Designing a minibinder against chorismate mutase

The target is chorismate mutase from Streptomycetaceae.

Target sequence: MPESVPHGDQPRPPRATEGIADDTAEQLSALDEQLIAQLVHRIRLARGHQLSRRAAGLPTTSLAQENAMLLRYAARLGDQGAGIALAILELSRPPASPAPAPERP

Starting binder sequence: SRELSPETRELVRRFKRIIRKGMKVGSPEDRASGERQLRTIDEYPEELAELYGDDLREAFKQIRDEPELLLAFLRQAGGLLEELIERIRAAQ

The two are predicted to dock like this:
């Protein structure tokens, strides 16, 4: 049975276009979950590395490594990529300073 | 008072120059932080060179004269200098 489903005036877009839009929104949401999971993993790894270096008496901050990260993000994502890298570095900063040093033996 | 080696003097000069560039494009808070950073560098130049000199020399090769990257450098330099102070105090 043929359908006059588009009425007499402006027909709406085909159903396939609407389905593509809904599928895309769900795909973006799933990608966001993957991005968040990787960020949490990176933050945890970076914080653990910094704490291990602190425990070994080594500097925990490397401007060369941080600047290299900023450059990589900016090269792939544009100027806003440096801002994203900065936010990740800020989230990765370890918790408050350690307790005061003990007196010498 | 004490004399700095030519290598340490150049390190300090270059670091301060880059910090000042970030201060020019930063907020008033960034500028105030930069001023504190400049004073810390002048106060502990030999300790800076000893603990961070190789890292800083490598970082200087990577500096771009772009506002967002200069500002990012300024903010990360603040963290390095805070660590320097903490390590100096822990050694006293």
């Amino acid at each position: 049975m043929p359908e006059s489903v588009p009425h007499g005036d402006q027909p709406r877009p085909p159903r396939a276009t609407e389905g593509i839009a809904d599928d895309t929104a769900e795909q973006l949401s799933a990608l966001d979950e993957q991005l968040i999971a990787q960020l949490v993993h990176r933050i945890r790894l970076a914080r653990g590395h910094q704490l291990s270096r602190r425990a070994a008496g080594l500097p925990t901050t490397s401007l060369a490594q941080e600047n290299a990260m900023l450059l990589r993000y900016a090269a792939r994502l544009g100027d806003q990529g440096a801002g994203i890298a900065l936010a990740i570095l800020e989230l990765s900063r370890p918790p408050a300073s350690p307790a005061p040093a003990p007196e010498r033996p | 008072s004490r004399e700095l080696s030519p290598e340490t003097r150049e390190l300090v000069r270059r670091f301060k120059r880059i910090i000042r560039k970030g201060m020019k494009v930063g907020s008033p808070e960034d500028r105030a932080s930069g001023e504190r950073q400049l004073r810390t560098i002048d106060e502990y130049p030999e300790e800076l060179a000893e603990l961070y000199g190789d890292d800083l020399r490598e970082a200087f090769k990577q500096i771009r004269d772009e506002p967002e990257l200069l500002l990012a450098f300024l903010r990360q330099a603040g963290g390095l200098l805070e660590e320097l102070i903490e390590r100096i105090r822990a050694a006293q």

All structures and changes in binding described here are computed predictions, not laboratory observations.

1. Arg64Pro + Asp65Glu gives higher predicted affinity than the starting design. Both positions lie in the loop before the binder's fourth helix. Pro64 rests against target Leu71 as the arginine did, and residue 65 has no lasting contact in either form. Binder Leu69 and Phe73 now reach target Ala74 and Asn67, respectively, although binder Glu68 comes close to the similarly charged target Asp79. Proline may stiffen the loop and help seat the helix. This variant becomes the current lead.

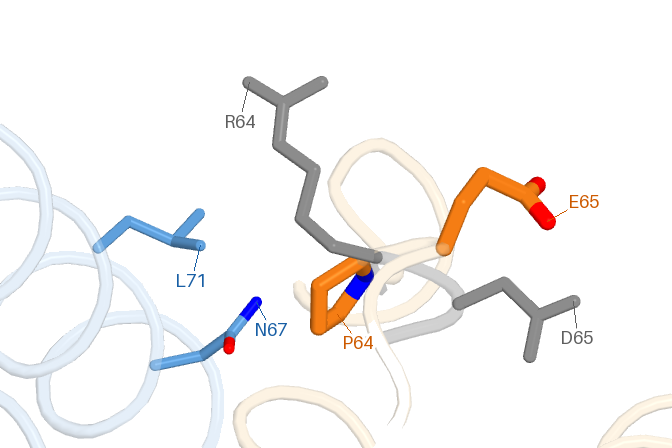
Arg64Pro + Asp65Glu near target Asn67 and Leu71, with old side chains in gray, new ones in orange and target residues in blue. In every panel, a dashed line is a polar contact in that particular model; the text goes by what most predictions agree on, which may be fewer bonds.

2. With Arg75Lys + Arg87Ser, the modelled interaction gets weaker, and the current lead stays. In the fourth helix, Lys75 leans more fully on target Leu86, but Ser87 gives up the arginine's hydrogen bonds to the backbone of target Gly57 and Leu58. Serine is probably too short to reach that loop.

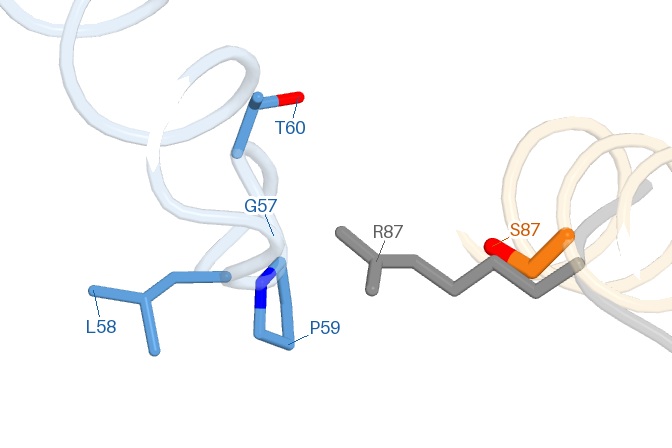
Arg87Ser beside target Gly57, Leu58, Pro59 and Thr60.

3. Asp55Trp + Pro64Glu is far inferior by the score and is dropped. In the current lead, Asp55 of the third helix hydrogen-bonds to target Ser62 and the backbone of Leu63 and Ala64. These residues mark the start of a target helix, where exposed backbone NH groups suit a small carboxylate. Tryptophan could hardly do the same job, but the variant cannot be placed reliably on the target, and losing the proline may also matter.

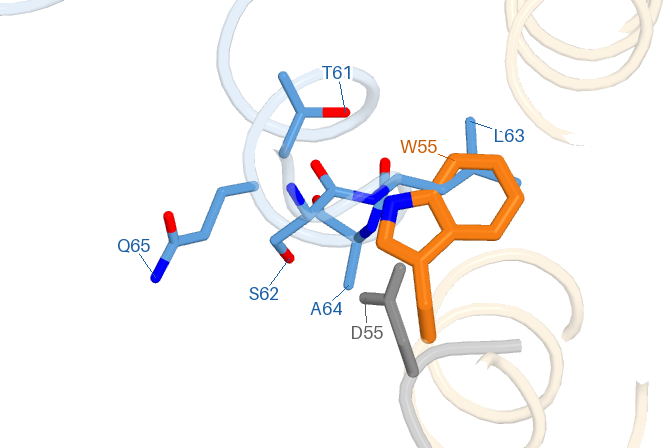
Asp55Trp laid onto the current lead's pose, beside target Ser62, Leu63 and Ala64.

4. Leu69Gln + Gln76Leu is predicted to bind more tightly. In the fourth helix, Leu76 gives up a hydrogen bond to target Glu66 but lies against that residue and Leu63, while keeping Leu86 and Leu89. A nonpolar side chain plausibly suits this leucine-rich patch. Binder Gln69 retains target Ala74 and adds Leu71, from which binder Pro64 draws back. Both replacements enter the current lead.

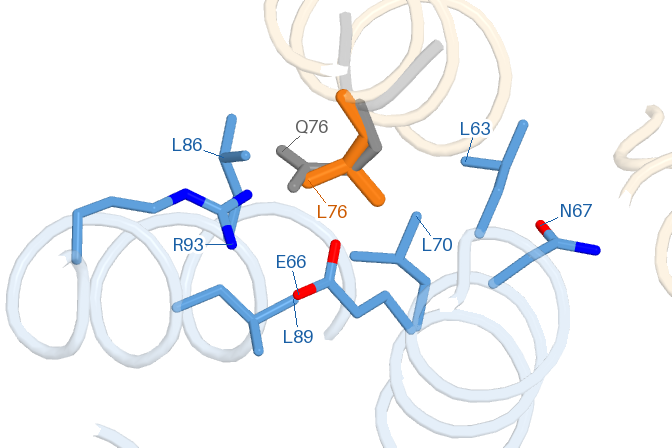
Gln76Leu among target Leu63, Glu66, Leu86 and Leu89.

5. After Asp55Tyr + Glu58Ile, predicted affinity is much lower, so neither is kept. No trustworthy arrangement of the complex emerges, leaving only the old contacts to reason from. Binder Glu58 lay against target Ala64, and Asp55 bonded to the start of the same target helix. A bulky ring at 55 probably disrupts those bonds, though the isoleucine may contribute to the loss.

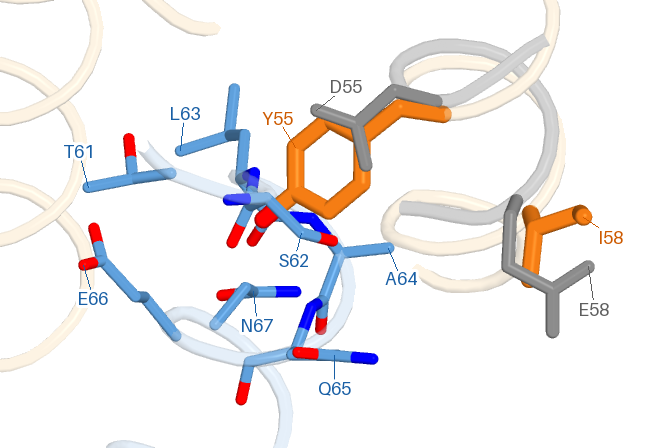
Asp55Tyr + Glu58Ile superimposed on the current lead's pose, near target Ser62, Leu63, Ala64 and Asn67.

6. Asp55Glu + Gln62Leu makes the modelled interface deteriorate sharply and is set aside. Glu55 keeps the charge and the hydrogen bond to target Ser62, yet loses the bonds to the backbone of Leu63 and Ala64. Binder Leu62 preserves its backbone bond to target Asn67 and touches Ala68, while binder Arg87 lets go of target Leu58. The pattern suggests that charge is not enough at 55: an extra methylene can misplace the carboxylate.

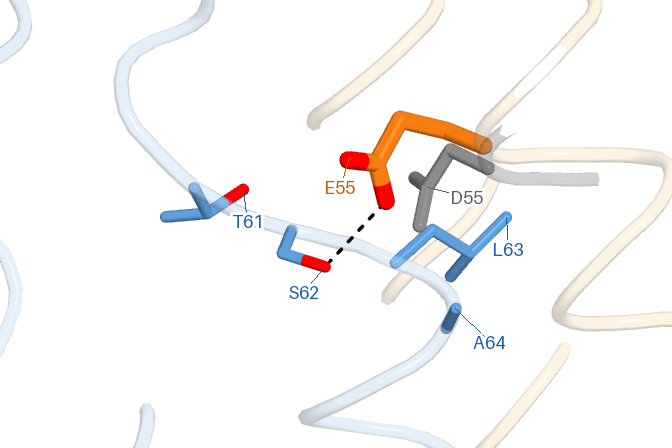
Asp55Glu next to target Ser62, Leu63 and Ala64.

7. Leu76Gln + Glu83Leu is predicted to bind far more weakly, leaving the current lead in place. Gln76 recovers its hydrogen bond to target Glu66 but leaves Leu63. Farther along the fourth helix, Glu83 had bonded to both the side chain and backbone of target Thr60, whereas leucine merely touches Thr61. Lost nonpolar contact and lost polar anchoring may both count.

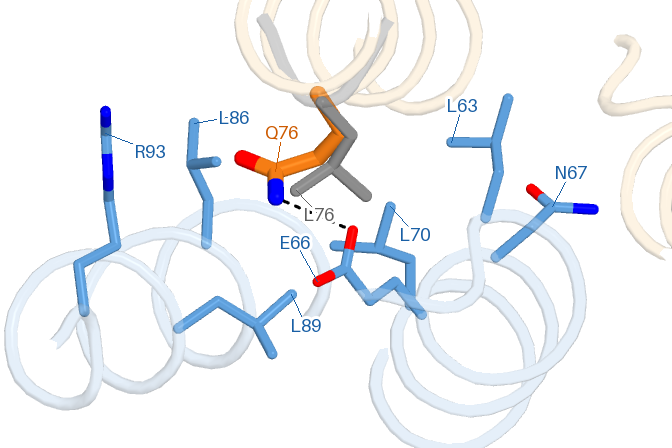
Leu76Gln facing target Leu63, Glu66, Leu86 and Leu89.

8. Gln62Thr + Pro64Asn is inferior by the score and is not adopted. In the binder loop, Thr62 bonds to target Asn67 through its side chain in place of the former backbone bond, and Asn64 settles against target Leu71. Binder Gln69, however, loses target Leu71 and Ala74, so the altered loop may shift the start of the fourth helix.

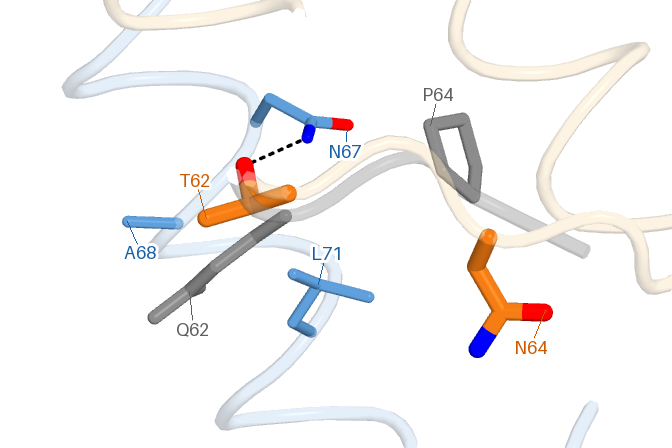
Gln62Thr + Pro64Asn alongside target Asn67, Ala68 and Leu71.

9. With Gln69Tyr + Ala72Trp, the modelled interaction gets much weaker, and the pair is discarded. Ala72, in the fourth helix, sits against target Leu70 and Leu86. Tryptophan adds Asp79 and Ala82, but Tyr69 loses target Ala74, and the backbone bond from binder Gln62 to target Asn67 disappears. The large rings may prop apart surfaces that previously fitted closely.

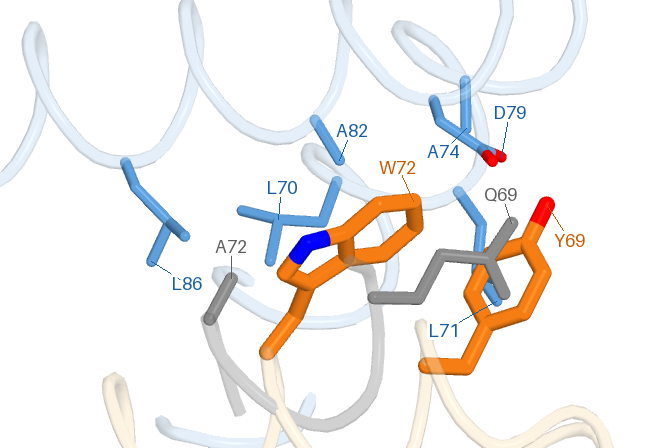
Gln69Tyr + Ala72Trp with target Leu70, Leu71, Ala74, Asp79, Ala82 and Leu86.

10. For Ala72Tyr + Glu83Thr, predicted affinity is far lower, and the current lead stands. Tyr72 spreads onto target Ala82 and Gly83, while binder Gln69 loses target Ala74 and binder Leu76 loses target Leu89. Thr83 only grazes target Thr60, without the glutamate's hydrogen bonds. Crowding at 72 and insufficient reach at 83 are both plausible causes.

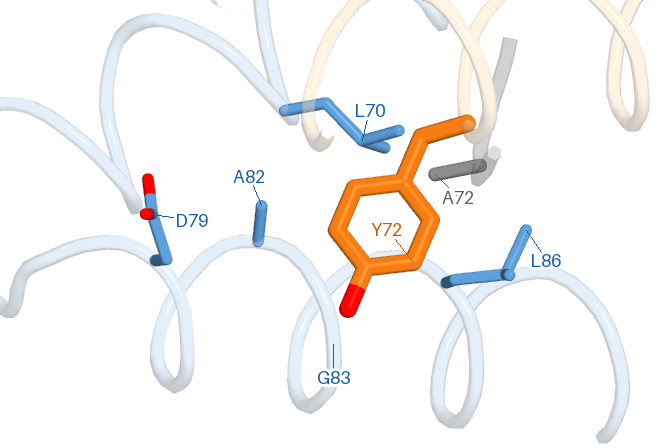
Ala72Tyr against target Leu70, Ala82, Gly83 and Leu86.

11. Asp55Pro + Phe73Ile causes the modelled interface to deteriorate greatly and is not retained. Proline makes none of the aspartate's hydrogen bonds at target Ser62, Leu63 and Ala64. In the fourth helix, Phe73 had covered target Leu63 and Asn67, whereas the smaller isoleucine just brushes Asn67 and Leu70. Binder Phe15 and Leu76 also lose target Leu63, and a new contact there from binder Leu56 apparently cannot compensate.

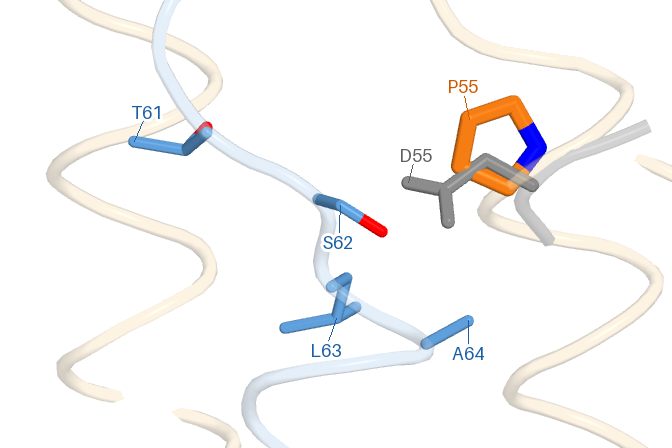
Asp55Pro by target Ser62, Leu63 and Ala64.

12. Gln69Phe + Leu76Ile is markedly inferior by the score and goes no further. Phe69 adds target Ala82, but Ile76 holds only target Leu63 and Glu66, losing Leu86 and Leu89. Isoleucine branches closer to the backbone than leucine does, so shape as well as hydrophobicity may matter for spanning this patch.

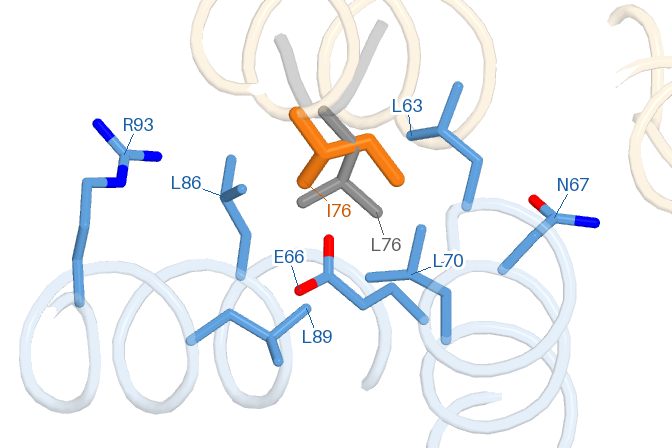
Leu76Ile amid target Leu63, Glu66, Leu86 and Leu89.

13. Glu66Pro + Gln69Phe is predicted to bind more weakly, so the current lead is unchanged. Pro66 removes a negative charge from the binder loop near target Asp79, and Phe69 extends to target Leu70, Asp79 and Ala82. Against these apparent gains, binder Phe15, Glu68 and Phe73 lose target Leu63, Asp79 and Asn67, respectively. The ring may win its contacts at the expense of others. The setback is smaller than in variant 12, which shares Phe69, hinting that Ile76 is costly there.

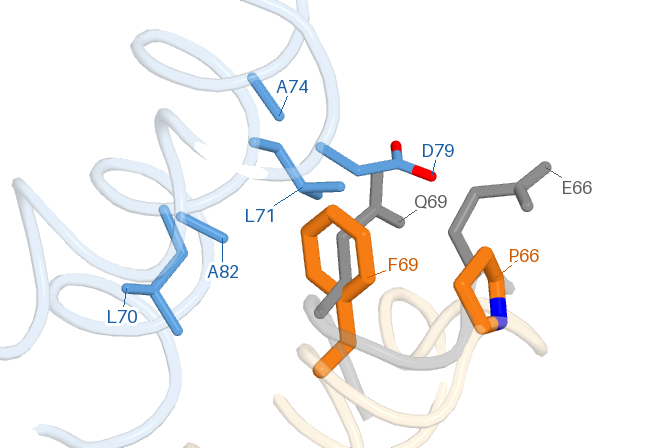
Glu66Pro + Gln69Phe near target Leu70, Leu71, Ala74, Asp79 and Ala82.

14. Gln69Trp + Glu83Leu yields much lower predicted affinity and is rejected. Trp69 trades target Ala74 for Leu70 and Ala82, while binder Ala72 loses target Leu86 and binder Gln62 loses its bond to target Asn67. Leu83 touches target Thr60 and Thr61, but its side chain cannot hydrogen-bond. Both ends of the fourth helix seem less well seated.

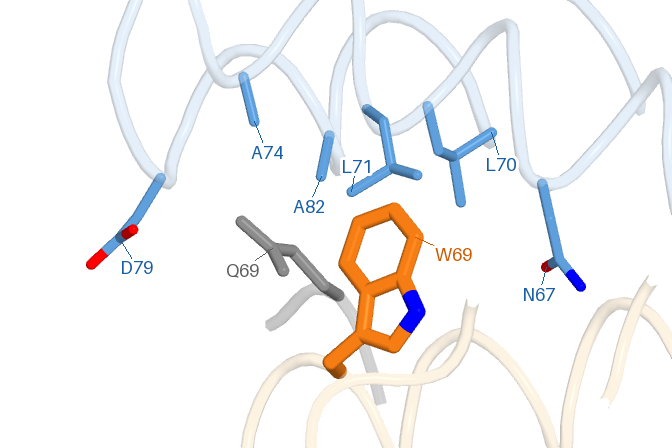
Gln69Trp beside target Leu70, Leu71, Ala74 and Ala82.

15. Under Glu68Gln + Glu83Tyr, the modelled interaction gets weaker, and neither is carried forward. Gln68 stays against target Asp79 and Gln80 but no longer bonds to the Gln80 backbone. Tyr83 rests on target Thr60 without the glutamate's hydrogen bonds or its contact with Pro59. Simple contact appears to be a poor substitute for the bonds to this target loop.

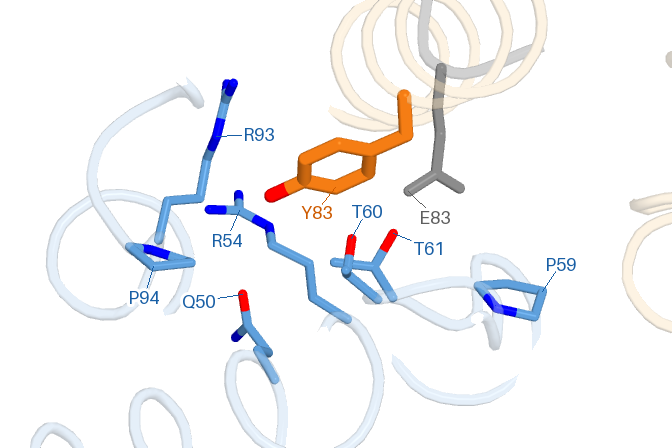
Glu83Tyr near target Pro59, Thr60, Thr61 and Arg93.

16. Asp55Asn + Gln69Arg is inferior by the score and is left out. Asn55 preserves the hydrogen bonds to target Ser62 and the backbone of Leu63 and Ala64, and Arg69 forms a salt bridge with target Asp79. These contacts do not readily explain the decline. It may reflect the missing charge at 55, or looser packing around target Leu63, which binder Phe15 and Leu76 both leave.

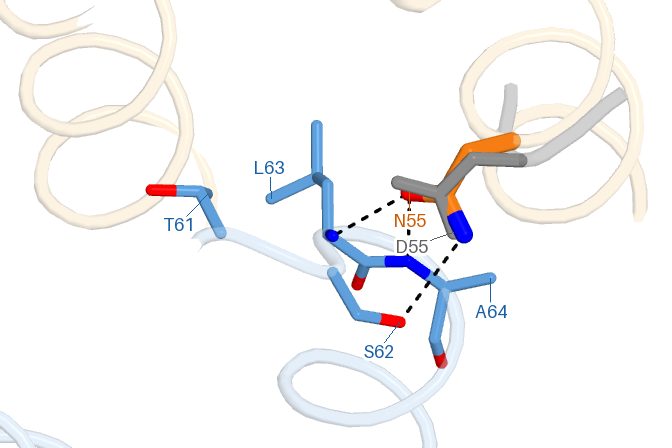
Asp55Asn at target Ser62, Leu63 and Ala64.

17. Ala59Glu + Phe73Gln is predicted to bind much more weakly, and the current lead remains. Glu59, in the third helix, and Gln73 both hydrogen-bond to target Asn67, but the backbone bond to it from binder Gln62 vanishes. Target Leu63 also loses the rings of binder Phe73 and Phe15. Polar groups are costly to strip of water, and the new bonds probably cannot repay that cost beside a leucine.

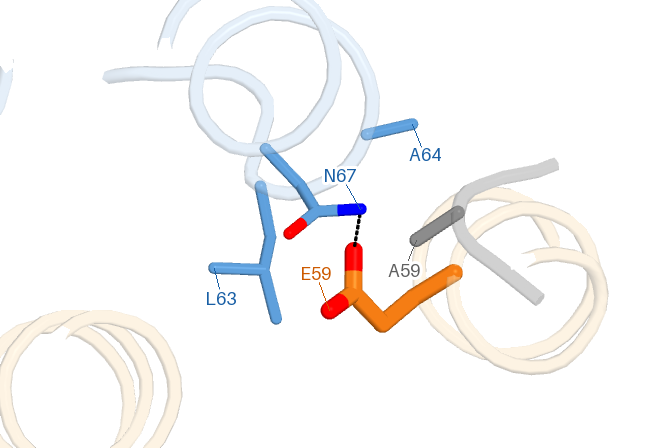
Ala59Glu opposite target Leu63, Ala64 and Asn67.

18. With Glu68Val + Gly79Ala, the modelled interface improves. Val68 gives up the contacts with target Gln80 but still touches target Asp79, now without a repelling charge. Binder Ala79 only skims target Arg93 and may mainly steady the fourth helix, since alanine favors helices more than glycine does. Binder Gln69 gains a hydrogen bond to target Asp79, and binder Arg75 a salt bridge with target Glu90, though some packing on target Leu63 is lost. The effects of the replacements cannot be separated, and both join the current lead.

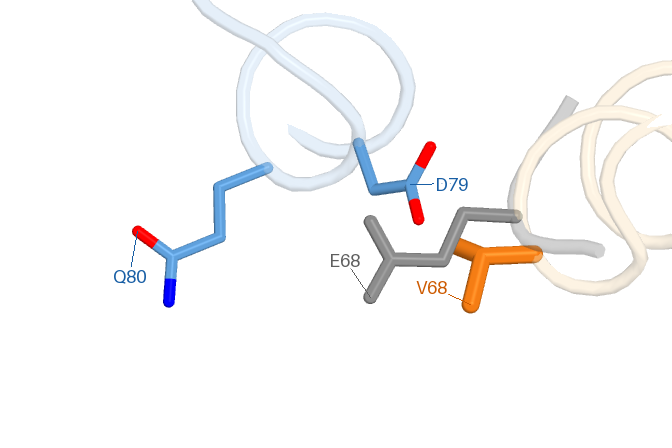
Glu68Val next to target Asp79 and Gln80.

Variant 18 is the best design overall. It carries Arg64Pro + Asp65Glu + Glu68Val + Leu69Gln + Gln76Leu + Gly79Ala, its predicted affinity is far higher than that of the starting design, and its interface is modelled with confidence.

Final binder sequence: SRELSPETRELVRRFKRIIRKGMKVGSPEDRASGERQLRTIDEYPEELAELYGDDLREAFKQIPEEPVQLLAFLRLAGALLEELIERIRAAQ

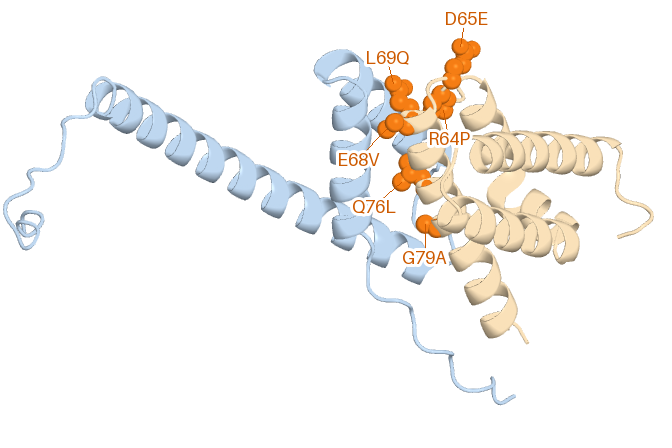
The final complex, with the target in pale blue, the binder in pale orange and side chains that differ from the start as orange spheres.

For this target, the predictions favor a nonpolar center flanked by precise polar anchors, although each single-position preference is an inference from paired replacements. Binder position 55 is best served by aspartate, short and charged, at the target helix that begins just after Ser62. Glutamate at 83 and arginine at 87 supply the reach and hydrogen bonds for the target loop from Gly57 to Thr60. In the center, small alanines at 59 and 72, phenylalanine at 73 and leucine at 76 fit the surface formed by target Leu63, Leu70, Leu86 and Leu89.

Around the edge, the predictions favor proline at binder position 64, uncharged valine and glutamine at 68 and 69 facing target Asp79, arginine at 75 facing target Glu90, and alanine at binder position 79. They argue against aromatic rings at 69 or 72, polar side chains at 59 and 73, isoleucine at 76, and any replacement that sacrifices the hydrogen bonds at 55, 83 or 87.